User: The target is a DUF4936 family protein from a Burkholderiales bacterium.

Target sequence: MNAPSYFVWYRLAGDACEARSAVTAMMLDVAIDCGVVGRLMKRADDPSTWMEVYEAVDDPDAFEHALAEALARHGTADYADGGRHVERFVACGALDGE

Starting binder: DEVKEKKKVLKEVIDEINDPNAVLKELIDQAYQDLEDSDGDSTEKNIKIIAKLLIKFWRKNKNYSPEAEKELEKIIQ

Expert: Every structure and binding outcome here comes from computation, not from experiment.

User: Is the V23T/A31W/L53I version a better binder than the starting one?

Expert: No, it is predicted to be much poorer, with no reliable pose. Binder V23 originally rests on target V37, and binder L53 nestles among target A25, L28, D29, I32 and H74. Isoleucine branches closer to the backbone and may fit there badly, though any of these substitutions could be responsible. The start remains the parent sequence until a step improves on it.

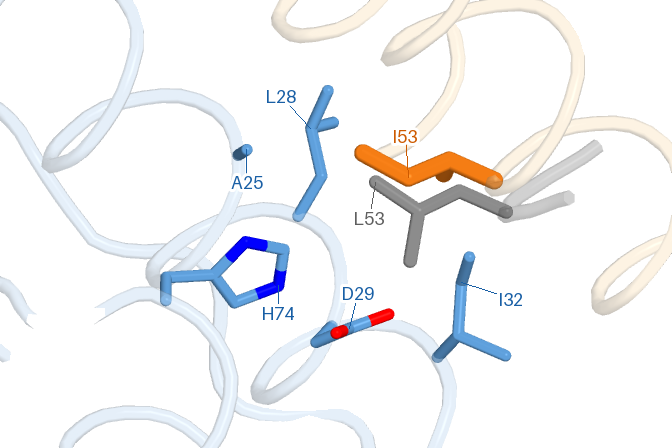
L53I beside target A25, L28, D29, I32 and H74, with old side chains gray, new ones orange and target residues blue. In every panel, a dashed line is a polar contact in that particular model; only those that persist from model to model count as bonds in the text.

User: Does L27F/I28R/K60E leave affinity intact?

Expert: No, predicted affinity drops sharply and the pose becomes uncertain. Binder L27 and I28 normally meet target L28 in a nonpolar patch, which probably suits arginine poorly. K60E also turns a salt bridge with target D33 into likely repulsion.

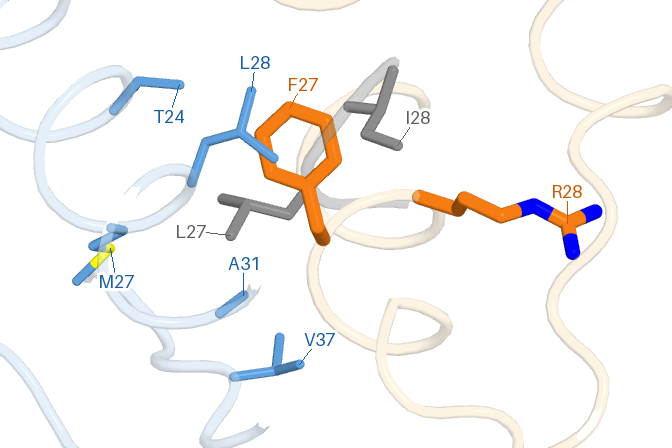
L27F and I28R near target M27, L28 and V37.

User: What would you expect from Q30N/A31Y/D34Y?

Expert: Expect much weaker binding. The shorter N30 loses glutamine's hydrogen bond to target R20, and Y34 gives up the salt bridge to that arginine. Both tyrosines find contacts, with Y34 hydrogen bonding to the target's C17 backbone, but binder L27 slips off target M27.

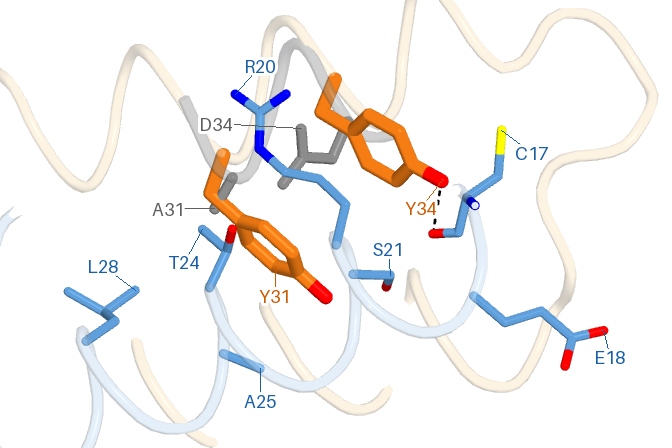
D34Y and A31Y near target C17, R20, S21 and T24.

User: Describe how L27Y/Q30Y/D34F binds compared with the parent sequence.

Expert: It is predicted to bind more weakly. Y27 keeps leucine's partners and Y30 still hydrogen bonds to target R20. However, F34 can form neither the salt bridge to target R20 nor the hydrogen bond to target T24, and binder I28 leaves target L28.

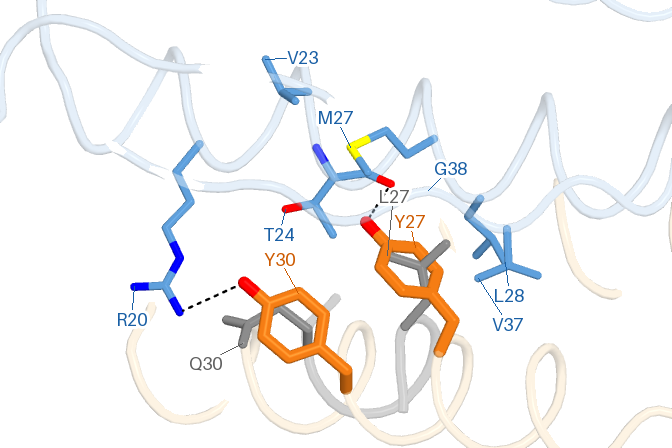
L27Y and Q30Y near target R20, M27, L28 and V37.

User: Is L24M/Q30L/L53E/K56T an improvement?

Expert: No, it is a far poorer binder in the model, with no dependable placement. L53E puts an acid into a largely nonpolar site beside target D29, while K56T removes salt bridges to target D29 and D33. Either could plausibly be costly.

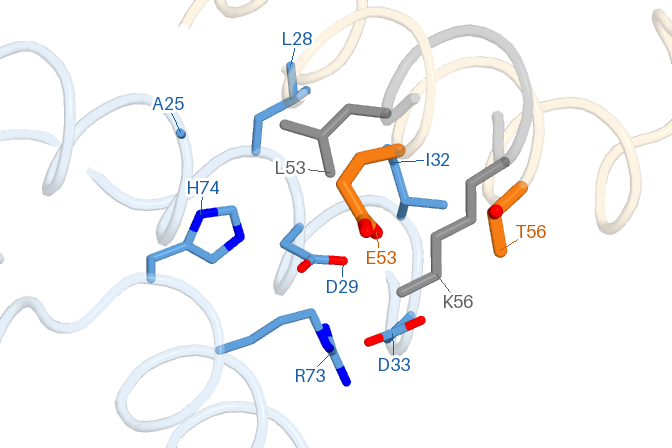
L53E and K56T overlaid on the parent pose, near target D29, I32 and D33.

User: Does affinity survive D34Y/N46T/F57W?

Expert: No, computed affinity falls steeply. T46 gains a hydrogen bond to target S21, and W57 still lies against target I32. But Y34 again trades the salt bridge for the target's C17 backbone, and binder Q30 loses its hold on target R20 and T24, suggesting the ring disturbs its neighbors.

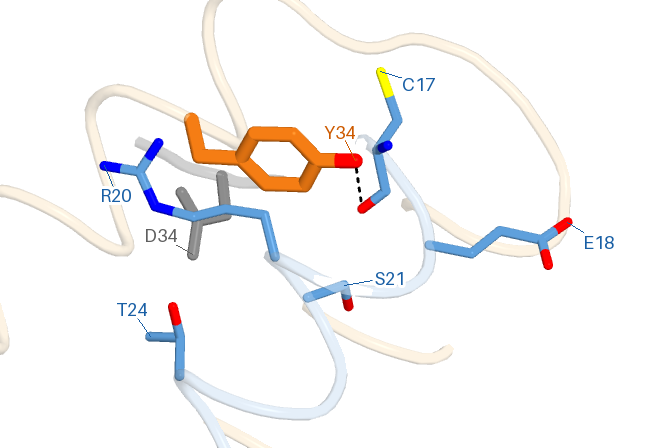
D34Y near target C17, R20, S21 and T24.

User: What should happen with V23Q/I28V/Q30R/K56E?

Expert: Much weaker binding is expected, and no clear pose emerges. Charge may explain it: R30 replaces a hydrogen bond partner of target R20 with a like charge, and E56 would face the target acids that lysine pairs with.

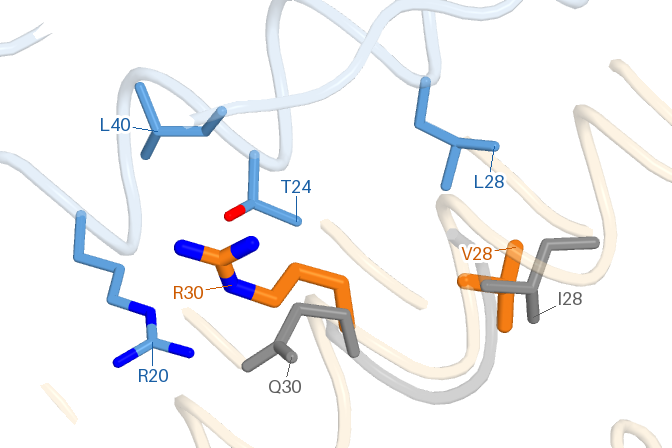
Q30R and I28V overlaid on the parent pose, near target R20, T24 and L28.

User: How does D1S/V23R/S42N/F57Y compare?

Expert: It is predicted to bind more tightly and becomes the parent sequence. R23 keeps valine's contact with target V37 and adds a hydrogen bond to its backbone, despite the like charge of target R39 nearby. N42 makes a new hydrogen bond to target E18. Y57 stays on target I32, and position 1 has no lasting contact. The added hydrogen bonds may explain the gain, but neither is tested alone.

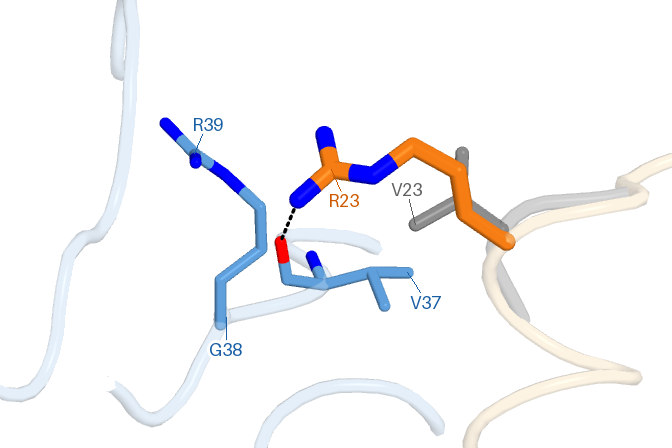
V23R beside target V37, G38 and R39.

User: Is L24F/L27W/K56E/Y57F better than this new parent sequence?

Expert: No, it is predicted to be far worse and has no credible pose. Tryptophan may crowd target M27 and L28, where binder L27 sits, and K56E again reverses the charge facing target D29 and D33.

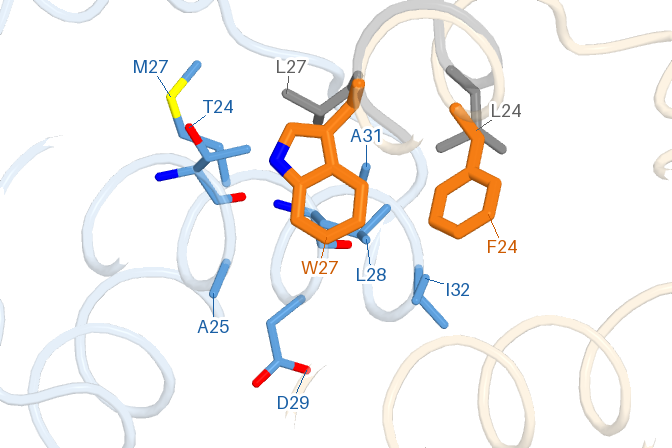
L27W and L24F overlaid on the parent pose, near target M27, L28 and A31.

User: Does A31L/D34L/E69I preserve affinity?

Expert: Predicted affinity actually increases, so this becomes the parent sequence. Binder A31 only grazes the target, whereas L31 packs against target T24 and A25. L34 gives up aspartate's polar bonds but lies against target R20 and T24, and I69 makes no lasting contact. Nonpolar packing around target T24 seems to outweigh the losses, which include binder Q30's contact there.

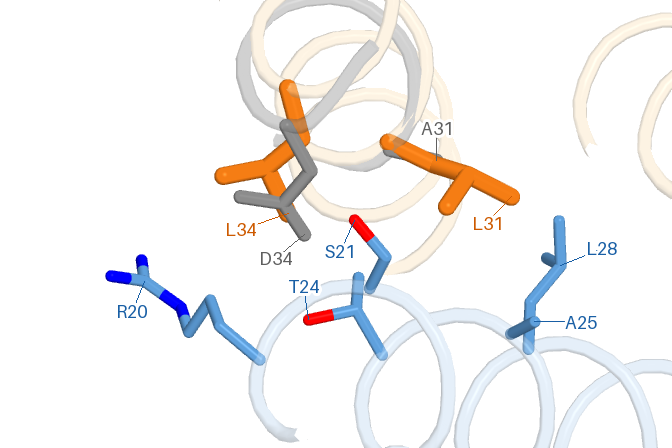
D34L and A31L near target R20, T24 and A25.

User: What would you expect from L27I/L34M/K56Q/K60L?

Expert: Expect far weaker binding, with the pose unresolved. Binder K56 bridges to target D29 and D33, and K60 now hydrogen bonds to the backbone of target I32 and D33. Removing both positive charges probably hurts beside this acidic patch.

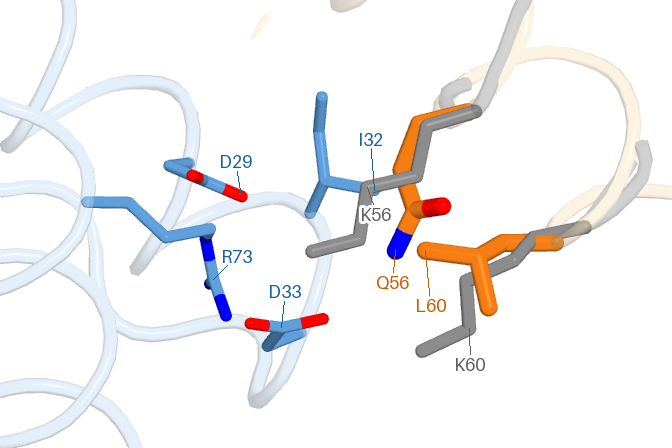
K56Q and K60L overlaid on the parent pose, near target D29, I32 and D33.

User: Describe the binding of R23Y/Q30K/L31M/L53I.

Expert: It is modelled as much weaker, without a trustworthy pose. Binder Q30 has no stable contact left to lose, but the other substitutions replace the arginine bonded to target V37 and the leucines flanking target A25.

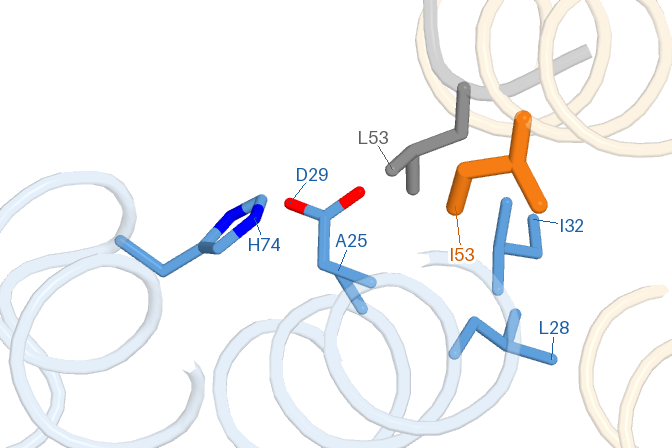
L53I among target A25, L28, D29, I32 and H74.

User: Is N21Y/R23L/L31F a better binder?

Expert: No, the prediction is much poorer. L23 still touches target V37 but cannot hydrogen bond to its backbone, a possible cause. F31 keeps leucine's partners and adds target S21, while Y21 finds no steady partner, so the contacts only partly explain so large a drop.

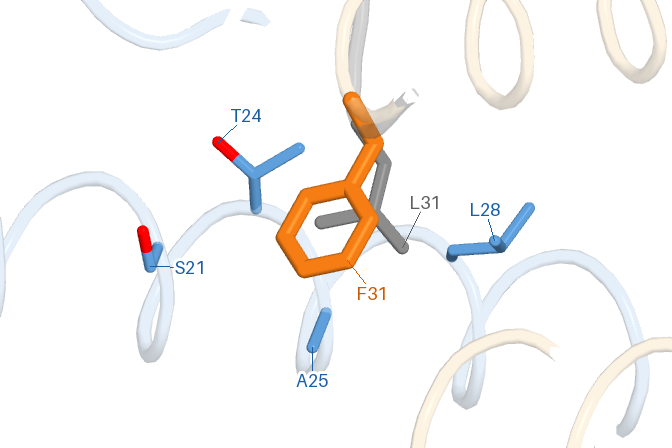
L31F near target S21, T24, A25 and L28.

User: Does R23L/I28K/L34I/N46Q leave affinity intact?

Expert: No, predicted affinity drops greatly and the binder shifts position. K28 loses target L28, I34 loses target R20, and L23 lacks the backbone hydrogen bond. Binder L31 also comes off target T24 and A25. A new salt bridge from binder D37 to target R20 apparently cannot compensate.

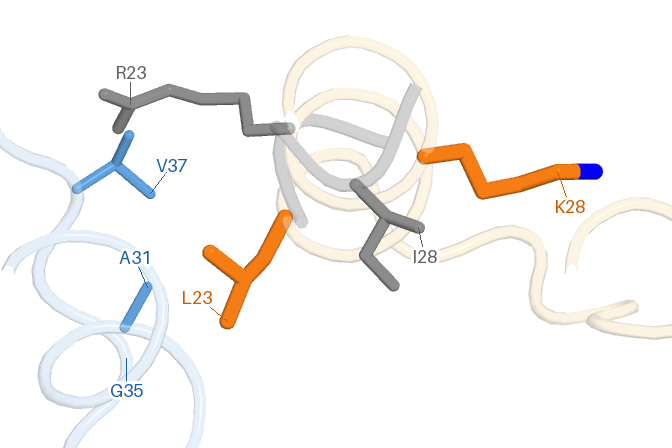
R23L and I28K near target A31, G35 and V37, with the parent overlaid on the new pose.

User: What is likely with N21L/R23L/L31E/L53M?

Expert: Much weaker binding is expected, with no settled pose. E31 puts a charge where leucine covers target T24 and A25, and R23's hydrogen bond is removed. Methionine keeps position 53 nonpolar but may not match leucine's shape.

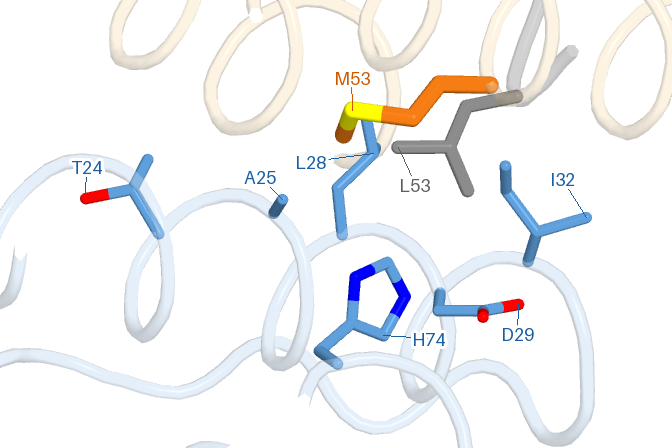
L53M overlaid on the parent pose, near target A25, L28, I32 and H74.

User: How does N42H/N46D/L53F/Y57E bind?

Expert: Far more weakly, according to the prediction, which cannot place it reliably. F53 may be too bulky for leucine's site, and E57 swaps a ring on target I32 for an acid near target D33. The asparagine bonded to target E18 goes too.

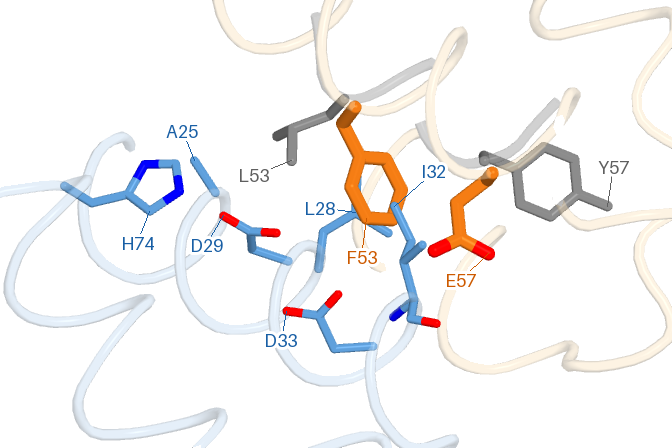
L53F and Y57E overlaid on the parent pose, near target L28, I32 and D33.

User: Does R23M/L27E/K60A make a better binder?

Expert: No, it is computed to be much poorer and lacks a convincing pose. M23 and A60 cannot make the hydrogen bonds that arginine and lysine offer the target backbone, and E27 brings charge to the nonpolar target M27 and L28.

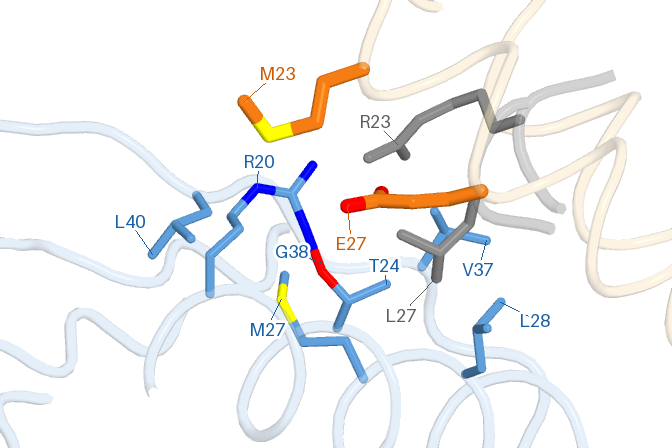
L27E and R23M near target M27, L28 and V37.

User: Is affinity retained with N21Q/L31I/L53I?

Expert: No, predicted affinity falls sharply and the pose is again uncertain. Binder N21 only brushes the target, so suspicion falls on the leucines packed around target A25. Isoleucine is just as nonpolar, which suggests that shape matters.

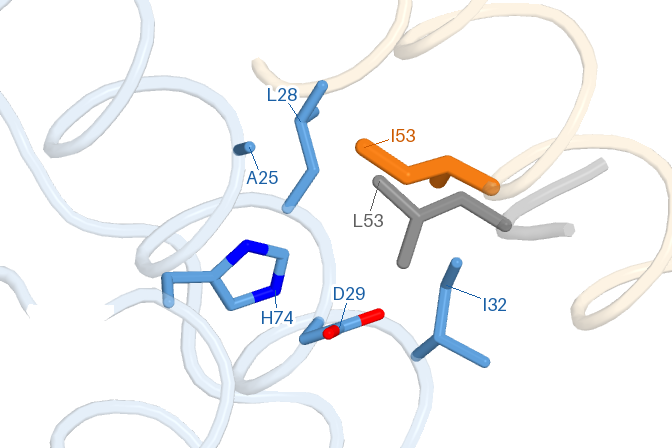
L53I next to target A25, L28, D29, I32 and H74.

User: Which design is best overall, and what does this target want?

Expert: The best carries D1S/V23R/S42N/F57Y and A31L/D34L/E69I. It has a confidently modelled interface and is predicted to bind far better than the start.

Final binder: SEVKEKKKVLKEVIDEINDPNARLKELIDQLYQLLEDSDGDNTEKNIKIIAKLLIKYWRKNKNYSPEAIKELEKIIQ

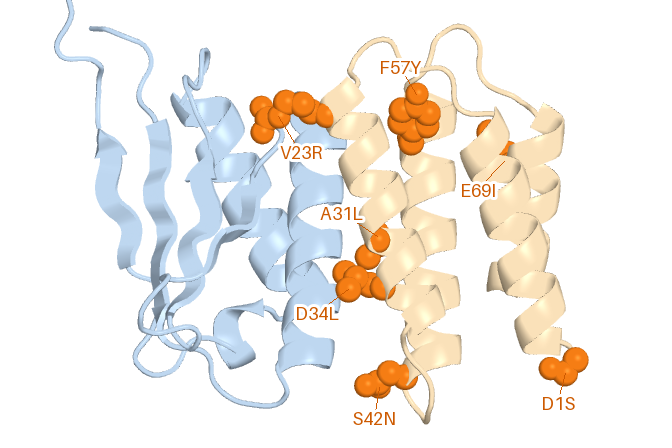
The final complex, with the target pale blue, the binder pale orange and side chains that differ from the start as orange spheres.

The predictions favor nonpolar side chains along the target helix from R20 to I32: leucine at binder positions 27, 31, 34 and 53, isoleucine at 28, and an aromatic ring at 57. Around these, they favor binder K56 and K60 by the target's acidic D29 and D33, R23 reaching the backbone of target V37, and N42 bonding to target E18.

They disfavor charges at binder 27, 28, 31 and 53, rings at 31 and 34, and loss of either lysine. Even exchanging an interface leucine for isoleucine appears only in much poorer variants. Every step combines substitutions, so these preferences remain inferences.